# Side-chain preferences of a minibinder against a VapC family toxin

This site poses a problem of mixed chemistry: a binder must cover exposed aliphatic and aromatic side chains while accommodating the charged residues among them. The target is a type II toxin-antitoxin system VapC family toxin from Myxococcia, and the binder is a 92-residue minibinder. All structures and outcomes described here are model predictions, and none comes from an experiment.

Target sequence: MKLLLDTHTLIWAATDVGRLGAEARAAIEDGTNEVLVSVVSAWEIAIKQSLGKLDLARPAEHWLPEVLRRTGFEVAELSLSSALHVRGLAWHHKDPFDRLLIAQALEQGYTIVSRDPAFEAYGVPLLRA

Starting binder sequence: SEEEENAELLEMLKAAFAALKARFEEIKKDKGSPTYRKELEEALAILIVVEQQVIWLLMQQPTEELKKVLKEIRKVMKELAEAIKADKEANQ

In silico complex, binder last:
Amino acid sequence: MKLLLDTHTLIWAATDVGRLGAEARAAIEDGTNEVLVSVVSAWEIAIKQSLGKLDLARPAEHWLPEVLRRTGFEVAELSLSSALHVRGLAWHHKDPFDRLLIAQALEQGYTIVSRDPAFEAYGVPLLRA
Amino acid sequence: SEEEENAELLEMLKAAFAALKARFEEIKKDKGSPTYRKELEEALAILIVVEQQVIWLLMQQPTEELKKVLKEIRKVMKELAEAIKADKEANQ
Repeated sequence: MKLLLDTHTLIWAATDVGRLGAEARAAIEDGTNEVLVSVVSAWEIAIKQSLGKLDLARPAEHWLPEVLRRTGFEVAELSLSSALHVRGLAWHHKDPFDRLLIAQALEQGYTIVSRDPAFEAYGVPLLRA
Repeated sequence: SEEEENAELLEMLKAAFAALKARFEEIKKDKGSPTYRKELEEALAILIVVEQQVIWLLMQQPTEELKKVLKEIRKVMKELAEAIKADKEANQ
């Protein structure tokens, strides 16, 4: 499977794996799965840190590269095609970063790993974190 | 409340736009980078979604602030699109 982590799942996987449900942790640790982090999450972390709304030990530009190096998680690039598809998404979810993740997952065939039930409304493959 | 959620959304969107403008200025400093076009396209992709969210907020409650923010976003989107097009033409 190709697993796309939402931002909170990424943070838990990197800093507090005990917060993950057993199925999500097992899937992330399964070497036959590709674990992907979107560039969208990099932007979300940086922006929320700048607003004082996310507390990590380090600024995003240092934190995320170190996490990727340590975990071996791969980067999922964001295409203009995925961004344009957001325009057709129903308004079940207002968060622009999550809406981008949904569009990316639908276009690329990713399974999203998240605890947010709002993703279910979009028919995207979802693994509960 | 919905008003508080929309105000928080607008705060985040303005921060995202400021970050995207700063990123665009950084990208322009290194047109020779092998990742130049990819970085422009990434910035434009995120800005397209920021624009959509501002349009959605305008539809909920039109304000002069939102109209001004949208106009500024569209100006930068045009500049990004033009830079991408110019790079494609220069490398064809």

Binder helix 1 lies along the target's W43, I47, L51, P96 and F97. Helix 2 runs from the target's V39 and E77, past L78 and L80, to R87, W91 and K94. Each candidate is made from the incumbent, the best design so far, and compared with it. Substitutions always refer to the binder.

## Helix 2 and the surface from L78 to W91

Q52E is predicted to be neutral, so the starting design remains the incumbent. The glutamine touches the target's V86, R87 and W91, while the glutamate trades the R87 contact for a salt bridge with the target's R99. The cost of partly burying a charge may offset the new ion pair.

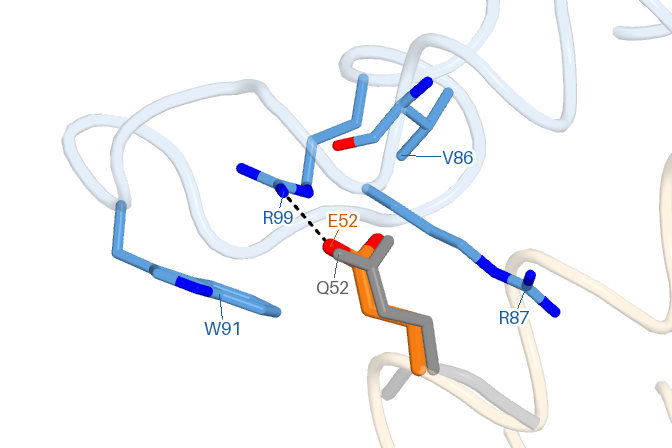
Q52E beside target V86, R87, W91 and R99, with the old side chain in gray, the new one in orange and target residues in blue. The close-ups each come from a single predicted structure, whose polar contacts are dashed; the text follows the consensus of the predictions, so the two can differ.

A15V+V49W+Q52I scores far below the incumbent. Binder V15 adds the target's I47 to its L51 contact. The tryptophan reaches the target's F97 and hydrogen-bonds to the P96 backbone, but gives up A83 and V86, and I52 retains only R87. Neighbouring binder residues also lose contacts, suggesting that the bulky ring unseats helix 2, although its effect is not isolated.

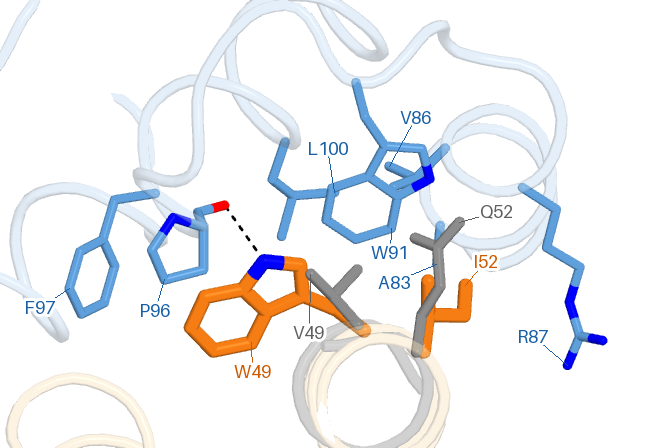
V49W and Q52I with target A83, V86, R87, W91, P96, F97 and L100.

E5Q+A45S makes no appreciable difference in silico and is not retained. Binder position 5 only grazes the target's K94 in either form. Serine meets the target's L78 and L80 as alanine does, so a small hydroxyl seems tolerable against these leucines.

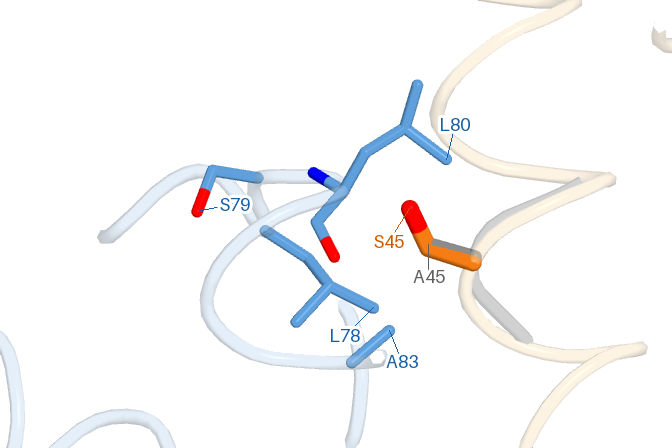
A45S with target L78, S79, L80 and A83.

## The flanks of the two helices

F17H+A19L comes out ahead in the prediction and becomes the incumbent. Binder A19 hardly reaches the target's W43, whereas leucine extends to I47, plausibly covering exposed hydrophobic surface. Binder N6 also gains a hydrogen bond to the target's K94. Position 17 has no persistent target contact before or after, but an indirect contribution cannot be excluded.

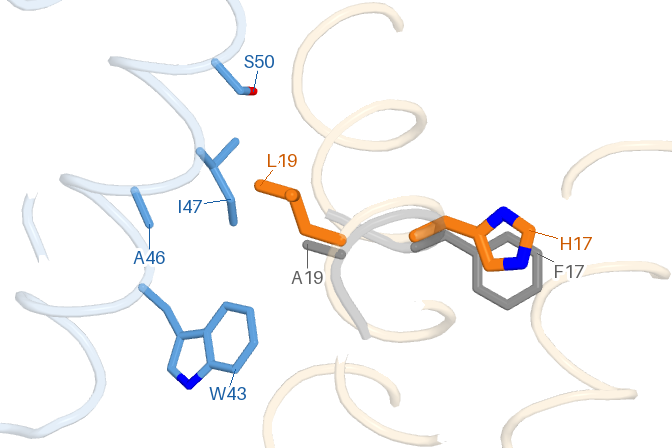
A19L and F17H with target W43, A46, I47 and S50.

A45T+Q52R is predicted to weaken binding. Threonine adds the target's A83 to the L78 and L80 contacts. Arginine loses the target's W91 and brings a positive charge close to R87, and farther along the helix binder E42 loses its hydrogen bond to the target's W43. Repulsion is a likely cause, though crowding at position 45 may contribute.

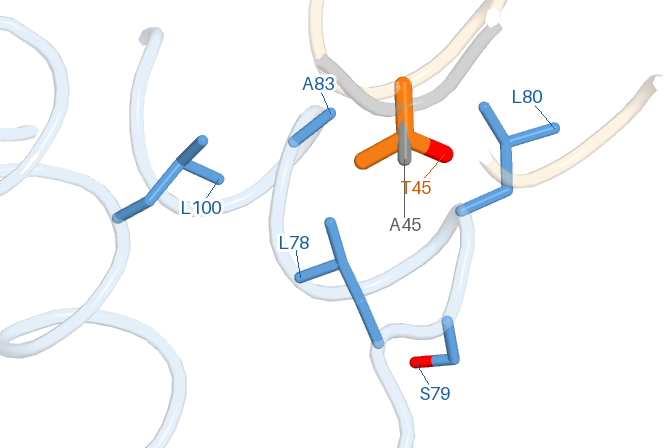
A45T with target L78, S79, L80, A83 and L100.

M12L+A43V+Q52E outperforms the incumbent in silico and replaces it. Binder M12 touches the target's P96 and F97, while leucine keeps F97 and turns toward I47 and K48. Binder E52 contacts the target's V86, R87 and W91 and pairs with R99, and position 43 stays off the interface. Since Q52E alone is neutral in the starting design, a better fit at position 12 is an attractive but unproven explanation.

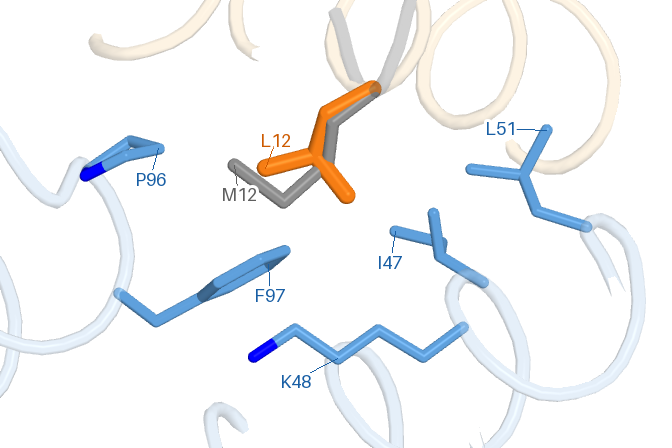
M12L with target I47, K48, L51, P96 and F97.

## Around the target's P96 and F97

A15F+E52V+Q53K is predicted to be strongly deleterious. The model cannot place this binder reliably, so its new contacts are unknown. The substitutions put a large ring where alanine meets the target's L51, remove the acid paired with R99, and introduce a positive charge near K94. Any of these could be responsible.

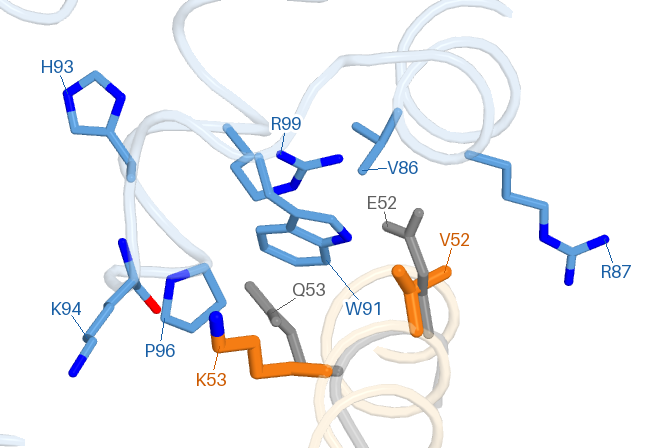
Q53K and E52V with target V86, R87, W91, H93, K94, P96 and R99.

A16V+K38R falls far behind in the prediction. Valine adds the target's F97 to alanine's I47 contact, but binder L12 loses I47 and K48, and binder E11 loses L51. Arginine preserves the salt bridge to the target's E77, though not the lysine's packing against it. Extra bulk at position 16 may lever helix 1 out of place.

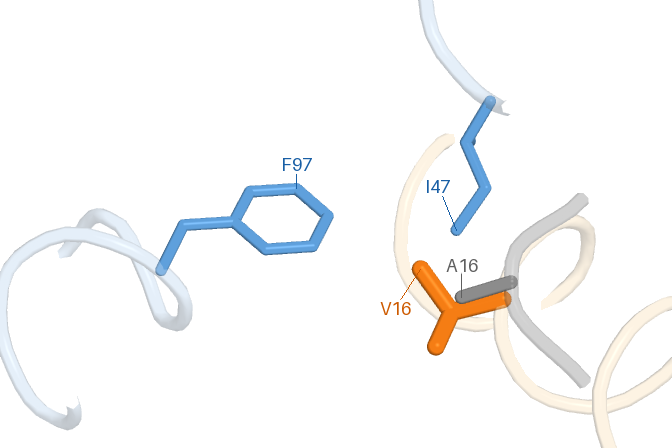
A16V with target I47 and F97.

I48K+V49I also scores far below the incumbent. Binder I48 covers the target's A83 and L84, whereas lysine lies against L80 and L84 with its charge near R87. Isoleucine at 49 retains valine's partners, the target's V86, P96 and L100. A cation on a hydrophobic patch beside an arginine is the more evident liability, but the larger residue at 49 may matter too.

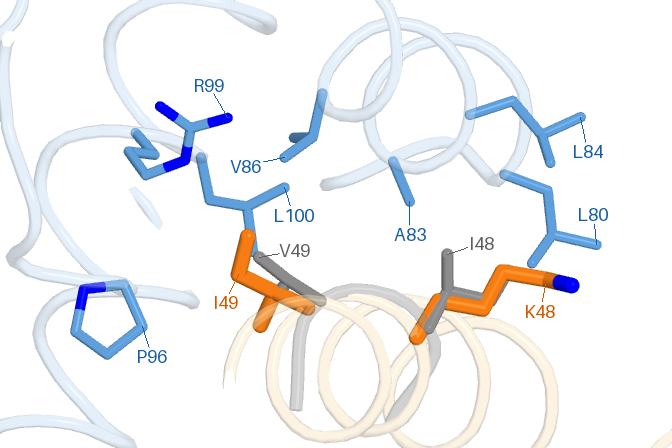
V49I and I48K with target L80, A83, L84, V86, P96, R99 and L100.

L12K+E52K+Q53L is predicted to weaken binding greatly. Binder K12 forms a salt bridge with the target's D95 and touches P96 and F97, but leaves I47 and K48. Binder K52 hydrogen-bonds to the target's R87 backbone and forfeits the R99 pairing, while binder E51 loses its salt bridge to R87. Leucine at 53 keeps the target's W91 and P96 without glutamine's bond to the K94 backbone. The new polar contacts apparently fail to repay these losses.

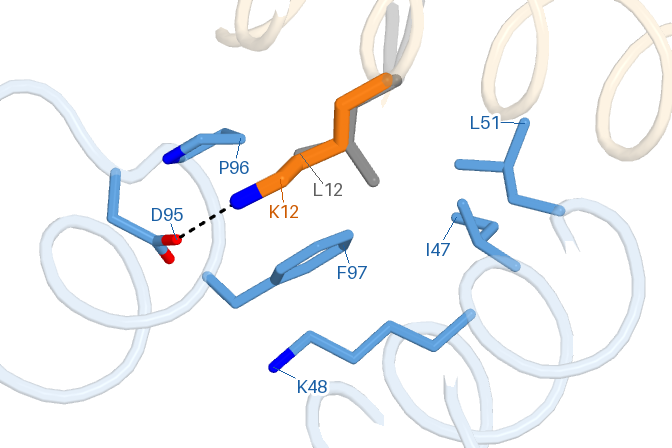
L12K with target I47, K48, L51, D95, P96 and F97.

R23D+Q53I underperforms by a large margin in silico, and the binder shifts on the target. The long arginine rests against the target's W43, whereas aspartate makes no lasting contact. Isoleucine moves from the target's W91 and K94 toward F97, keeping P96. Binder E5 and L9 take over the target's K53 and L51 from E11, which suggests that helix 1 has slid along the site.

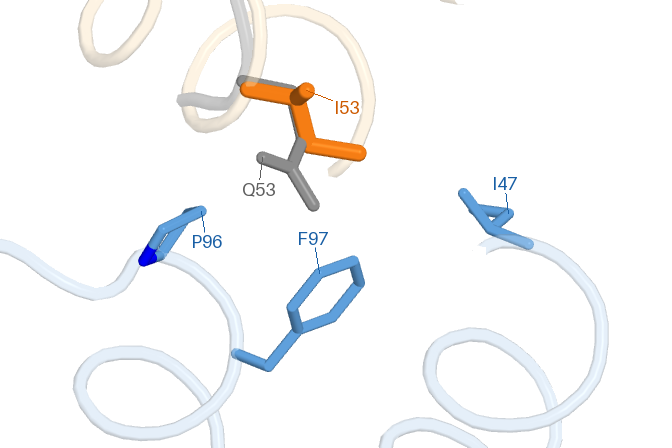
Q53I with target I47, P96 and F97, the old binder being superposed on the new pose.

E52Q scores level with the incumbent, which keeps its glutamate. Glutamine retains the target's V86, R87 and W91, replacing the R99 salt bridge with hydrogen bonds to the V86 and R87 backbone. The exchange is thus neutral in both directions, implying that this polar shape matters more than its negative charge.

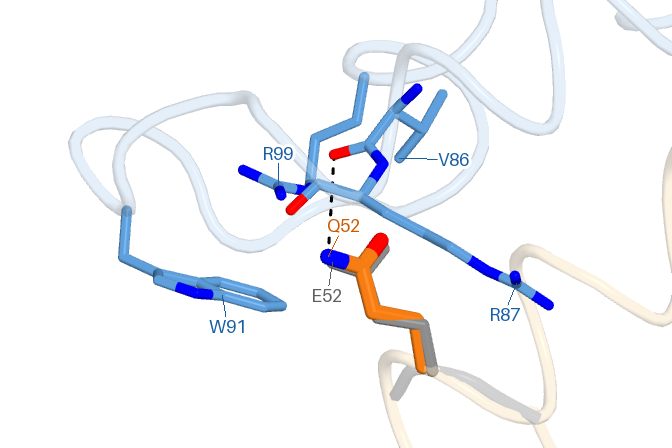
E52Q with target V86, R87, W91 and R99.

## Helix 1 and the target's I47

For L12K+L19W, the prediction is strongly deleterious. Lysine again leaves the target's I47 and K48 and pairs with D95. Tryptophan spreads across the target's W43, A46 and I47, but binder L9, E11 and A16 lose their respective contacts with P96, L51 and I47. Both candidates containing K12 fare very poorly, consistent with a hydrophobic preference there, though neither tests lysine alone.

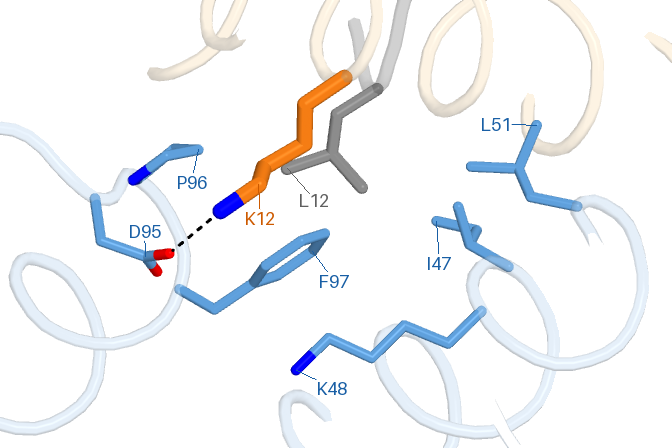
L12K with target I47, K48, L51, D95, P96 and F97.

A16I+L19V comes out behind in the prediction. Isoleucine reaches the target's F97 as well as I47, and the shorter valine at 19 still touches I47. Binder L9 loses the target's P96, and binder E11 loses both L51 and its salt bridge to K53. As with A16V, a branched residue at 16 gains a local contact while its neighbours lose theirs, hinting at limited room.

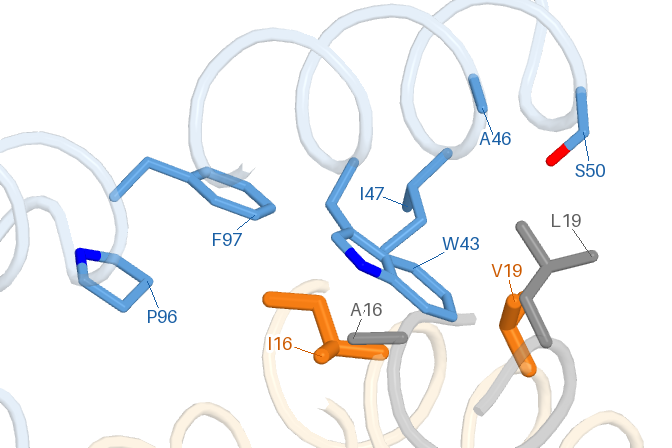
L19V and A16I with target W43, A46, I47, S50, P96 and F97.

## Along helix 2, from V39 to K94

E42D is predicted to weaken binding. Glutamate lies against the target's V39 and hydrogen-bonds to W43. Aspartate does neither, and its charge sits near the target's E77. With no accompanying substitution, the result points to side-chain length: glutamate's additional methylene probably lets the carboxylate reach the indole NH.

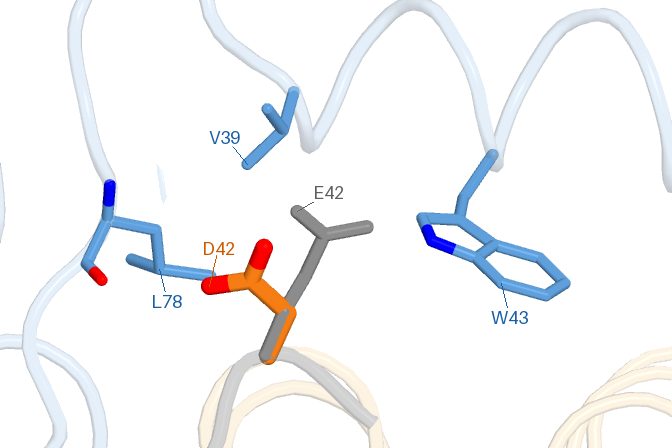
E42D with target V39, W43 and L78.

L44P scores below the incumbent. Leucine rests on the target's L80, which proline only brushes. Proline also lacks the amide hydrogen needed within a helix, so local distortion may compound the lost packing, despite new contacts from binder I46 and I48 to the target's V40 and L80, respectively.

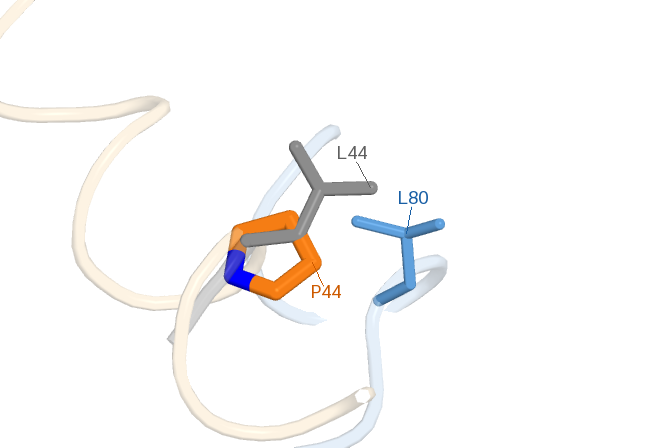
L44P with target L80.

E41K is neutral in silico and is not carried forward. Both side chains lie against the target's L80. Tolerance of charge reversal suggests that the aliphatic stem supplies the contact while the charged tip remains solvated.

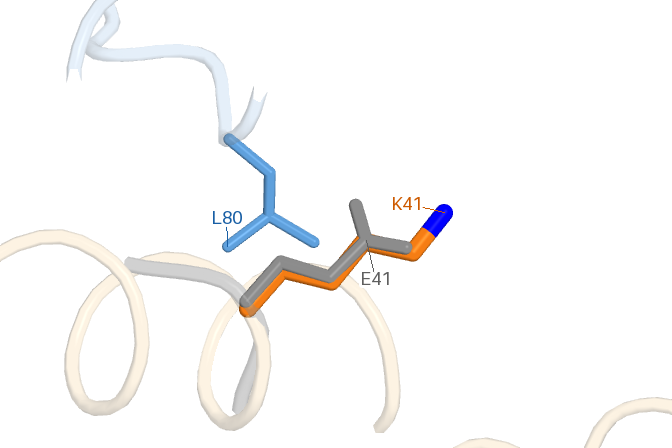
E41K with target L80.

V49T leaves the predicted standing essentially unchanged, and valine stays. Threonine keeps the target's P96 and L100 but loses V86. The two side chains have nearly the same branched shape, so size may count for more here than strict hydrophobicity.

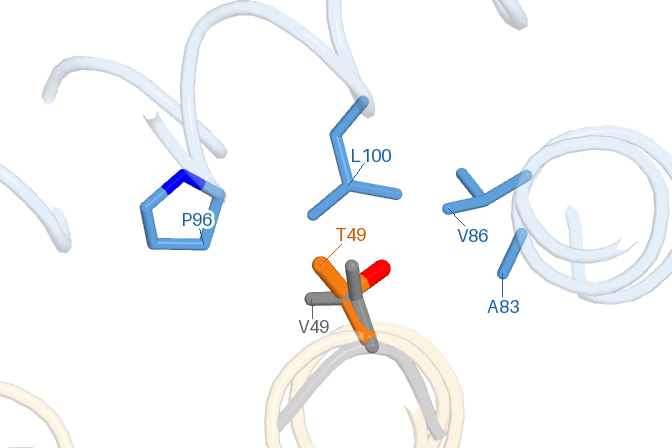
V49T with target A83, V86, P96 and L100.

Q53T is predicted to strengthen binding and becomes the incumbent. Glutamine contacts the target's W91 and P96 and hydrogen-bonds to the K94 backbone, while threonine only skims these residues. Its own contacts therefore do not explain the gain. The smaller side chain may let helix 1 settle: binder N6 gains a hydrogen bond to the target's K94, L9 gains contact with K94, and L19 reaches the target's A46, although L12 loses I47.

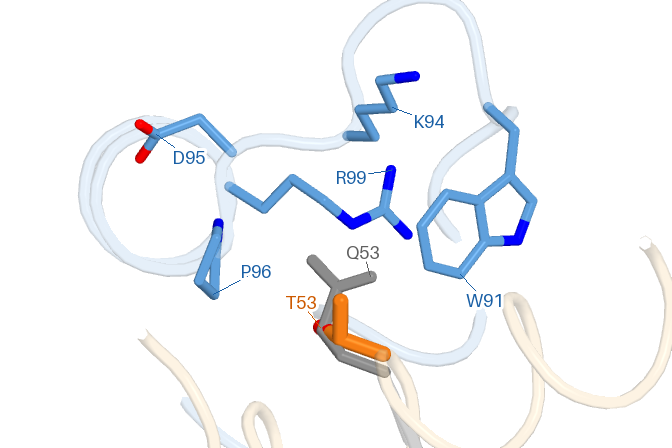
Q53T with target W91, K94, D95, P96 and R99.

## The complete interface

The best design carries M12L+F17H+A19L+A43V+Q52E+Q53T. It scores far above the starting design in silico, and its interface is predicted with confidence.

Final binder sequence: SEEEENAELLELLKAAHALLKARFEEIKKDKGSPTYRKELEEVLAILIVVEETVIWLLMQQPTEELKKVLKEIRKVMKELAEAIKADKEANQ

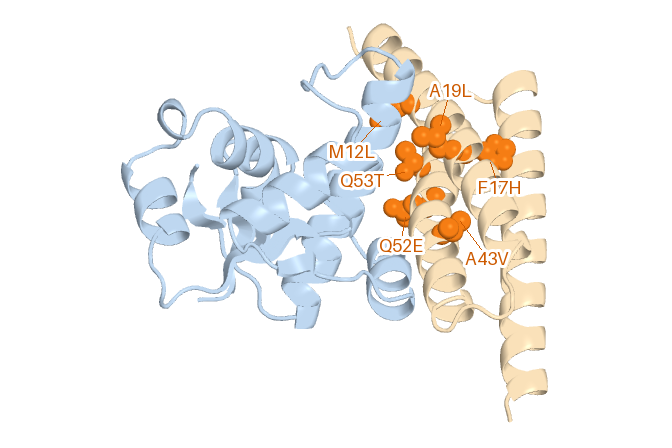
The whole final complex, with the target in pale blue, the binder in pale orange and side chains that differ from the start as orange spheres.

On helix 1, the predictions favor leucine at 12, against the target's K48, P96 and F97, and at 19, against A46, I47 and S50. Small alanines at 15 and 16 suit the close approach to the target's L51 and I47. These preferences are inferred from combined substitutions. Binder L20 and R23 cover the target's W43, while E5, N6 and L9 gather around K94.

On helix 2, they favor glutamate's reach at 42, leucine at 44 against the target's L80, a small residue at 45 and a hydrophobic one at 48. Valine or threonine suits 49, glutamate or glutamine suits 52, and threonine is preferred at 53. Position 41 accepts either charge. The final model also pairs binder E11, K38 and E51 with the target's K53, E77 and R87, and places binder W56 against the target's W91 and K94.

The predictions disfavor aspartate at 42 and proline at 44. Less directly, they argue against positive charge at 12, 48 and 52, near the target's basic residues, and against added bulk at 15, 16 and 49. Overall, they favor side chains sized to keep both helices seated over those that gain a local contact at their neighbours' expense.